The target is a bacterial CULT domain-containing protein: MGGREASATRPAPRSARRAPPGGRESGGPQAGPGPGAARLAAEEPWIRCRACGAGVARGADRIAVGGRHRHRFANPYGIVFEIGCFAAADGCLAVGRPTEEFTWFSGHAWQVGVCAACRTHLGWRFASAAGGCFFGLILERLVEPPAA

The starting design is an 85-residue helical minibinder: MSKNKIIQTVVKEIIKEMEKKGFSSKEEIEENKELFNEHRDEYIKIALKLIKENGVPEEEIEEFLEDALLVVHAIFTEGRPGKAQ

Backbone model:
């Protein structure tokens, strides 16, 4: 019959979170990391999908577009999105046909971007005819890593 | 073919069908939402055909379908940019 101490699985000092069910990276977005493959220099600084916890983008990928990182736009329903701009977002899947119709960034065609693991709408991919692209990710649908 | 590539393919075809119904504004998006509901079985049939043609195992078909429909829903409801009211 069980001992009292055995029933208390004392996790680390970081209190357990009631995180949403974790998305499993089913082997999609984890392509080509640079630093020595298995070197554990630090935990990856993933910015994660709020709904499922999957890695979406990295802090190092933040960029400014039009002079700022953060932008506020509304869609036709009047929903206001605050987006952050990222040069890359490995965990965000662009879907649909690119179009410039009603684009928020002149000269850029947009595609809807969803979480590659759970399909939550996370933002848009914007691509210019000149070949540049970036992601506008809805900041309230992301979880920033805690400051180290 | 990866799951994400299959999802992209299915979504592209469903959106192509929806665009044939003529939505191009926020008012038309609202009207197309209603039309989408009327044609739901048709979109499901398109999705199932493409999922099966891409060799998805029987036990995973429902998961792929649900994922594709979630993406279509996002595009149809909130995913189109526009101007603030």
């Amino acid at each position: 019959m069980g001992g009292r101490e055995a029933s208390a699985t004392r996790p680390a000092p970081r209190s357990a979170r009631r995180a949403p069910p974790g998305g499993r990276e089913s082997g999609g977005p984890q392509a080509g990391p640079g630093p020595g493959a298995a070197r554990l220099a630090a935990e990856e600084p993933w910015i994660r999908c709020r709904a499922c916890g999957a890695g979406v983008a990295r802090g190092a990928d933040r960029i400014a577009v039009g002079g700022r990182h953060r932008h506020r736009f509304a869609n036709p329903y009047g929903i206001v999105f605050e987006i952050g701009c990222f040069a890359a977002a490995d965990g965000c899947l662009a879907v649909g046909r690119p179009t410039e119709e009603f684009t928020w960034f002149s000269g850029h065609a947009w595609q809807v971007g969803v979480c590659a693991a759970c399909r939550t709408h996370l933002g848009w991919r914007f691509a210019s005819a000149a070949g540049g692209c970036f992601f506008g990710l809805i900041l309230e649908r992301l979880v920033e890593p805690p400051a180290a | 073919m990866s799951k994400n590539k299959i999802i992209q393919t299915v979504v592209k075809e469903i959106i192509k069908e929806m665009e044939k119904k003529g939505f191009s504004s926020k008012e038309e998006i609202e009207e197309n939402k209603e039309l989408f509901n009327e044609h739901r079985d048709e979109y499901i049939k398109i999705a199932l055909k493409l999922i099966k043609e891409n060799g998805v195992p029987e036990e995973e078909i429902e998961e792929f379908l649900e994922d594709a429909l979630l993406v279509v829903h996002a595009i149809f409801t909130e995913g189109r940019p526009g101007k603030a009211q």

The target site combines strand residues, including L93, V95, V112, V114, W110 and W124, with loops carrying Y77, R97, W104, R119 and R141. The binder lays helices 1 and 3 along this surface, while its C-terminal loop reaches the tryptophans.

All structures here are computed, and every binding outcome is a prediction from the modeled interface, not a measurement. Each round mutates the reference, the best design so far. Mutation names always denote binder positions.

## Round 1: K3N/G79A

Binder K3 lies near the like-charged target R119, and the backbone of binder G79 hydrogen-bonds to target W124. K3N/G79A is predicted to weaken affinity greatly and is dropped. The model cannot place the variant reliably. Position 79 may lack room for a methyl group, though K3N could also contribute.

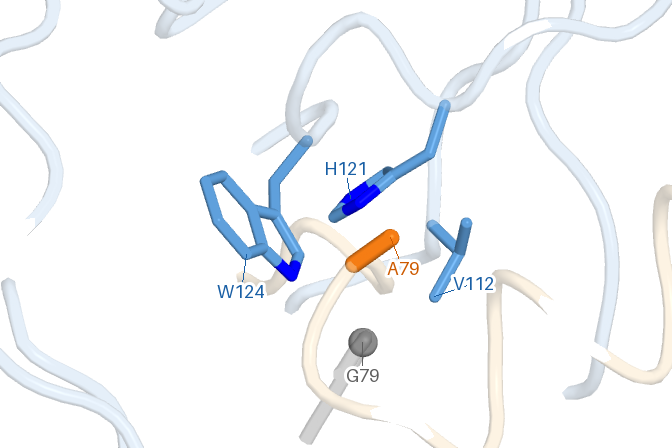
G79A, laid onto the earlier pose, near target V112, H121 and W124, with the old side chain gray, the new one orange and target residues blue. Dashes in these pictures mark polar contacts in a single prediction; the text goes by what most predictions agree on, which may be fewer bonds.

## Round 2: K12E/A84P

Neither binder K12 nor A84 touches the target consistently. Introduced into the reference, K12E/A84P produces a predicted gain in binding and is carried forward. Binder E12 now rests against target R97, while P84 makes no lasting contact. A negative charge plausibly suits that arginine better than lysine does, although proline may also help by stiffening the tail.

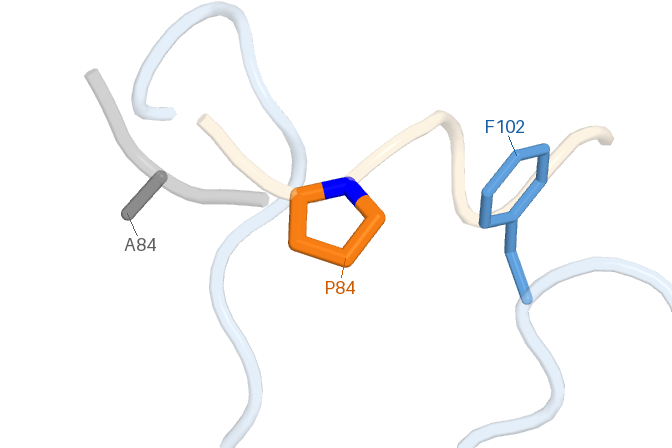
A84P near target F102, with the old binder laid onto the new pose.

## Round 3: N4L/P81I

Binder N4 lies against target L93 and hydrogen-bonds to target R119; binder P81 sits on target W104 and W110. With N4L/P81I, predicted binding deteriorates sharply, so the reference stands. Binder I81 extends its reach to target F102, T103, W124 and F126, but binder L4 keeps only the contact with target L93. The lost hydrogen bond may outweigh the added packing, or isoleucine may fit awkwardly.

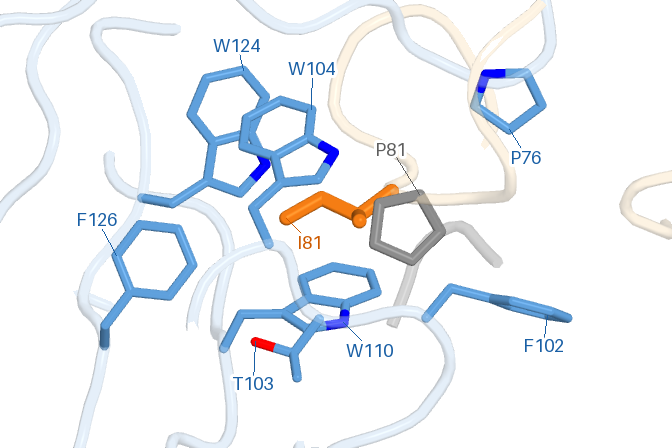
P81I among target F102, W104, W110, W124 and F126.

## Round 4: N4D/G82P

Binder N4 again starts against target L93 and R119, while binder G82 only grazes target P76 and F102. Due to N4D/G82P, the modeled interaction is severely undermined, and the pair is discarded. No dependable pose emerges. Proline may forbid a backbone shape that glycine allows, but its effect cannot be separated from that of N4D.

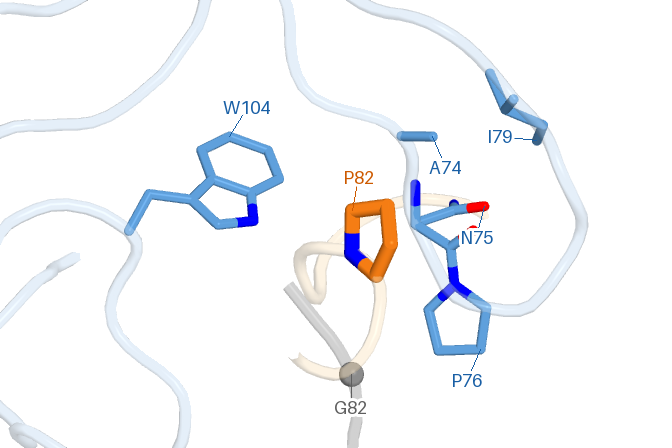
G82P, laid onto the earlier pose, near target N75, P76 and W104.

## Round 5: Q8Y/E12D

Binder Q8 contacts target L93 and hydrogen-bonds to the backbone of target A94; binder E12 touches target R97. When it comes to Q8Y/E12D, predicted binding gets much worse, and neither is kept. Binder Y8 settles on target V95 without the hydrogen bond, and D12 loses target R97. The ring seems a poor substitute for a flexible donor, and aspartate may be too short.

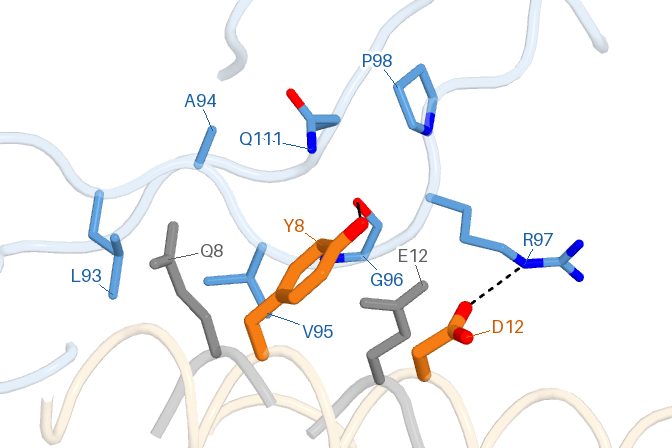
Q8Y and E12D beside target L93, A94, V95 and R97.

## Round 6: N4F/E12P

Binder N4 engages target L93 and R119, and binder E12 meets target R97. N4F/E12P makes for a far worse predicted binder and is set aside. Its placement is too uncertain to read contacts from. Phenylalanine cannot make asparagine's hydrogen bond, and proline probably disrupts helix 1; either could suffice.

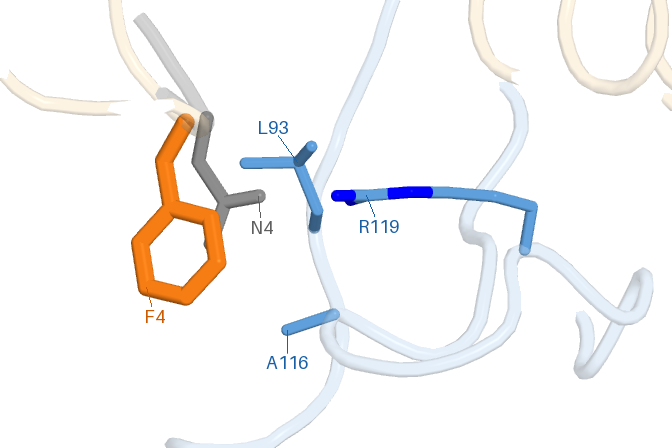
N4F, laid onto the earlier pose, near target L93, A116 and R119.

## Round 7: E78M/P81A

Binder E78 packs against target F81, hydrogen-bonds to target H121 and forms a salt bridge with target R141. Binder P81 rests on target W104 and W110. E78M/P81A weakens predicted affinity considerably, and the reference stays. The model finds no convincing arrangement. Methionine removes the carboxylate and alanine offers the tryptophans less surface, so both plausibly cost something.

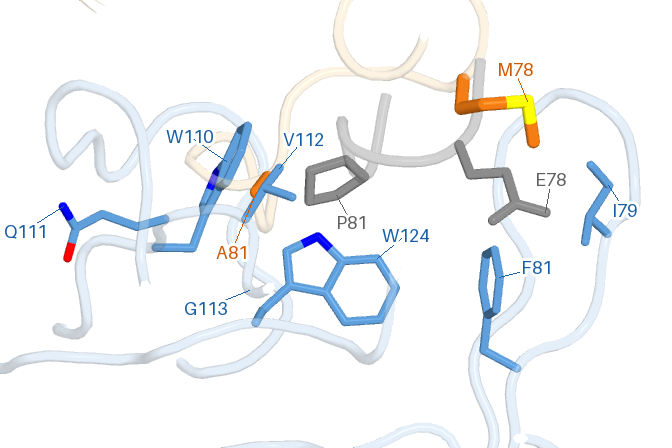
E78M and P81A, laid onto the earlier pose, near target F81, W110 and W124.

## Round 8: E27F/L70I

Binder E27 touches and hydrogen-bonds to target Y77, and binder L70 leans on target R119. E27F/L70I produces essentially no net change in predicted binding and is not adopted. Both new side chains only brush those partners. Meanwhile, binder I29 picks up target Y77 and binder S25 hydrogen-bonds to target E101, perhaps offsetting the losses.

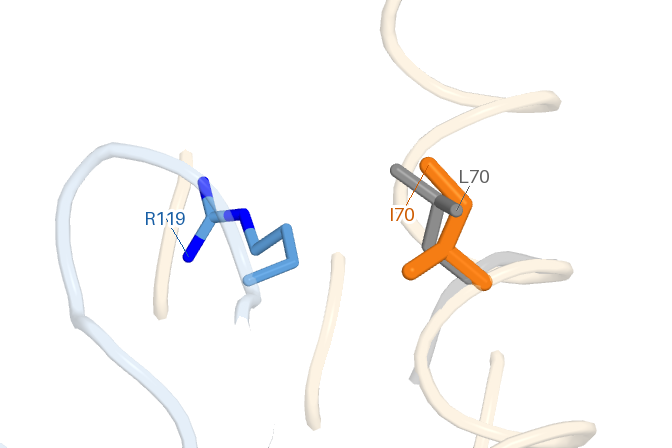
L70I beside target R119, with the old binder laid onto the new pose.

## Round 9: N4D/R80L

Binder N4 contacts target L93 and R119, and binder R80 lies on target W110. For N4D/R80L, predicted binding deteriorates steeply relative to the reference, which is retained. Yet binder D4 gains a salt bridge with target R119, and binder L80 touches target P76, F102 and W110. These contacts do not explain the loss. N4D also features in round 4, making it a suspect, though never tested alone.

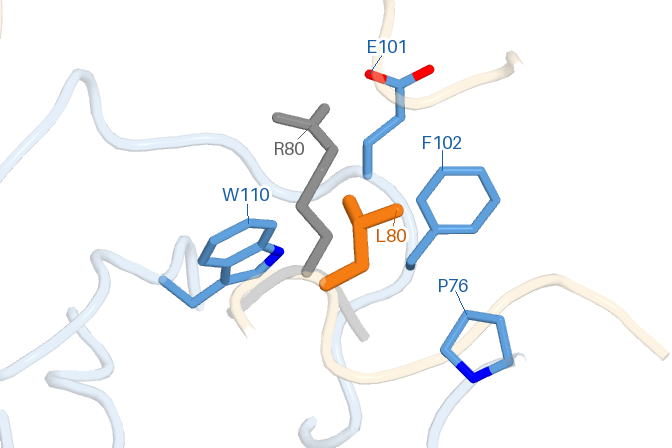
R80L near target P76, E101, F102 and W110.

## Round 10: I75V/P81M

Binder I75 covers target V95 and V112, and binder P81 meets target W104 and W110. With I75V/P81M, the modeled interaction is reinforced, and this becomes the reference. Binder V75 retains only target V112, while binder M81 spreads across target F102, T103, W104, W110, W124 and F126. Flexible, sulfur-bearing methionine suits aromatic pockets and is the likelier contributor. However, isoleucine reaches the same residues in round 3, so either side-chain shape or the accompanying mutations presumably matter.

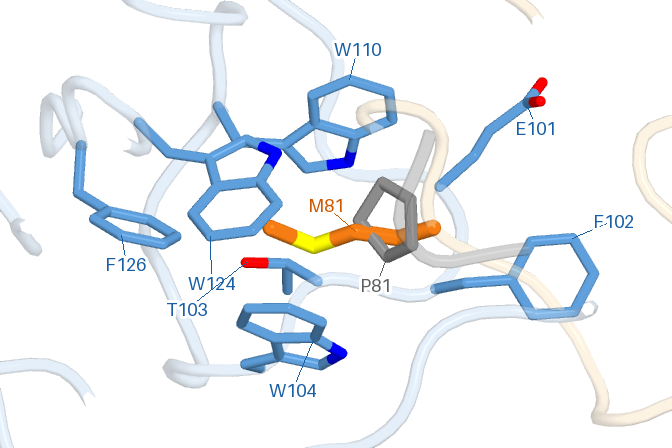
P81M among target F102, W104, W110, W124 and F126.

## Round 11: E27K/L70I/V71I

Binder E27 now has no regular partner, binder L70 touches target R119, and binder V71 sits against target V95, V114 and R119. As for E27K/L70I/V71I, predicted binding gets better, and all three are carried forward. Binder K27 and I70 merely skim target Y77 and R119, respectively, while binder I71 keeps valine's partners. Its extra carbon may fill this largely nonpolar patch more snugly, though no variant isolates it.

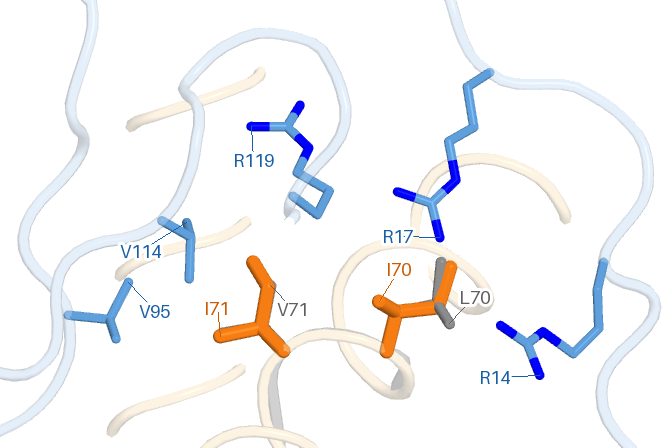
V71I and L70I near target V95, V114 and R119, with the old binder laid onto the new pose.

## Round 12: K16E/E34K

Binder K16 and E34 both lack persistent target contacts. K16E/E34K makes for a practically unchanged binder in the prediction, so the reference holds. Binder E16 forms a salt bridge with target R97, while binder K34 remains unengaged. The new ion pair may add little because water competes for exposed charges.

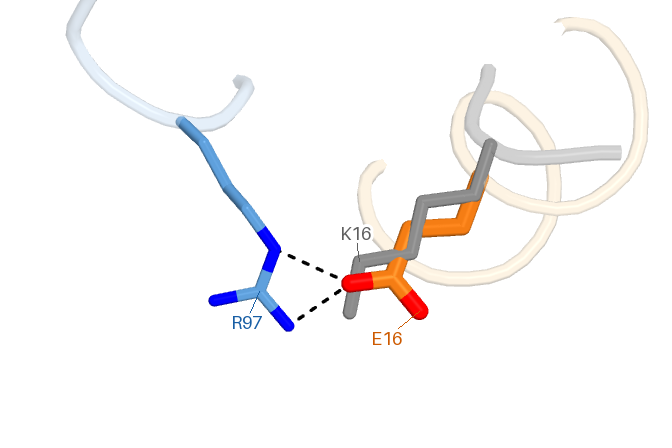
K16E beside target R97.

## Round 13: E66A/G79E/K83R

Binder E66 has no steady partner, the binder G79 backbone bonds to target W124, and binder K83 lies on target F102. E66A/G79E/K83R is predicted to weaken affinity markedly and is dropped. Binder A66 stays uninvolved, and R83 only brushes target F102 and W104. Binder E79 keeps the backbone bond but presses on target H121, while binder E78 loses its hydrogen bond there and its packing on target F81. Together with round 1, this suggests that a side chain at 79 crowds the site.

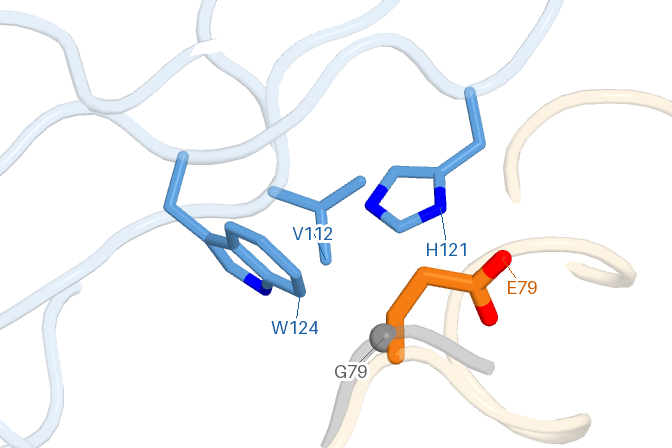
G79E near target V112, H121 and W124.

## Round 14: I15K/E66L

Binder I15 grazes target G96, and binder E66 stays clear of the target. Introduced into the reference, I15K/E66L produces a large predicted loss in binding and is rejected. Binder L66 finds no partner, and binder K15 edges up to target R97. Binder N4, V11 and R80 lose contacts with target A116, V95 and W110, respectively. Charge repulsion or disturbed helix packing could be responsible, although losing E66, as in round 13, may also matter.

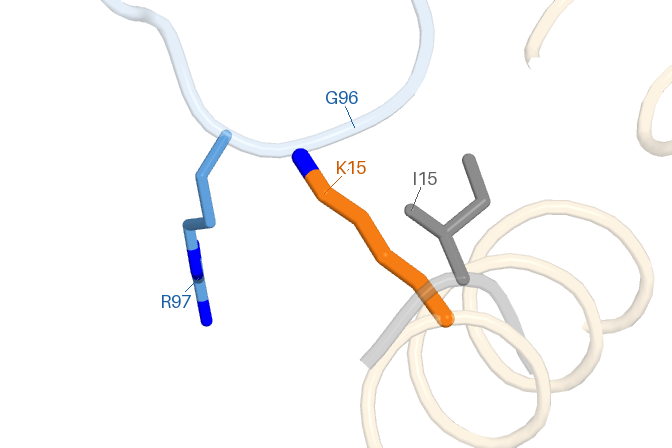
I15K near target G96 and R97.

## Round 15: D67E/R80Q

Binder D67 packs against target R119 and forms a salt bridge with it; binder R80 rests on target W110. Under D67E/R80Q, predicted binding persists about unchanged, and the pair is not kept. Binder E67 preserves both interactions, while binder Q80 moves to target P76. Either acid apparently serves at 67, and arginine seems dispensable at 80.

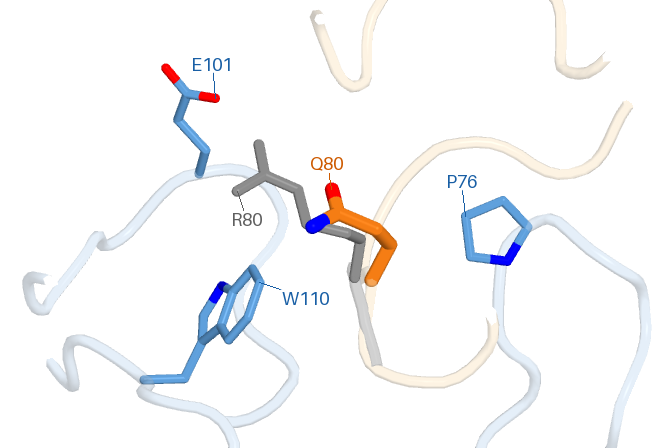
R80Q near target P76, E101 and W110.

## Round 16: Q8K/K16E/R80Q

Binder Q8 engages target L93 and the target A94 backbone, binder K16 has no stable contact, and binder R80 touches target W110. With Q8K/K16E/R80Q, the modeled interaction is about as strong as before, and the reference remains. The pose shifts, with binder E16 skimming target R97 and binder Q80 meeting target P76. Binder K8 loses target L93 but keeps the backbone hydrogen bond, which may be why lysine is tolerated here.

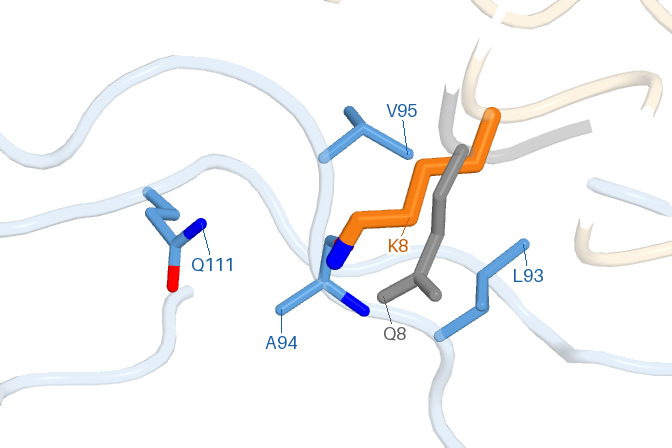
Q8K beside target L93, A94 and V95.

## The resulting design

The best design comes from round 11 and carries K12E/E27K/L70I/V71I/I75V/P81M/A84P. It is predicted to bind far better than the start, with a confidently modeled interface.

Its sequence is: MSKNKIIQTVVEEIIKEMEKKGFSSKKEIEENKELFNEHRDEYIKIALKLIKENGVPEEEIEEFLEDALIIVHAVFTEGRMGKPQ

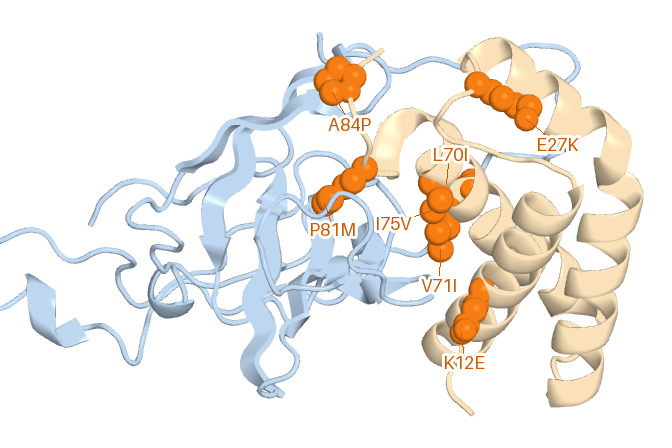
The final complex, with the target pale blue, the binder pale orange and side chains that differ from the start as orange spheres.

## What this target wants

The predictions favor a nonpolar center: methionine at binder position 81 in the target's aromatic pocket, with isoleucine at 71 and valine at 75 over target V95, V114 and V112. Because mutations come in groups, these individual preferences are inferences.

Around that center, they favor polar anchors. Binder N4 bonds to target R119 and the A116 backbone, and a donor at binder position 8 reaches the target A94 backbone. An acid at binder 67 pairs with target R119, and binder E78 engages target H121 and R141. Near target R97, glutamate at binder 12 appears useful, while another at 16 brings no evident benefit.

The modeled losses argue against replacing binder N4, E78 or G79, and against proline at 12 or 82, tyrosine at 8 and lysine at 15. Leucine at 80 and nonpolar residues at 66 also appear only in much poorer variants. Extra contacts alone are an unreliable guide: the predictions favor fuller packing that leaves the polar anchors intact.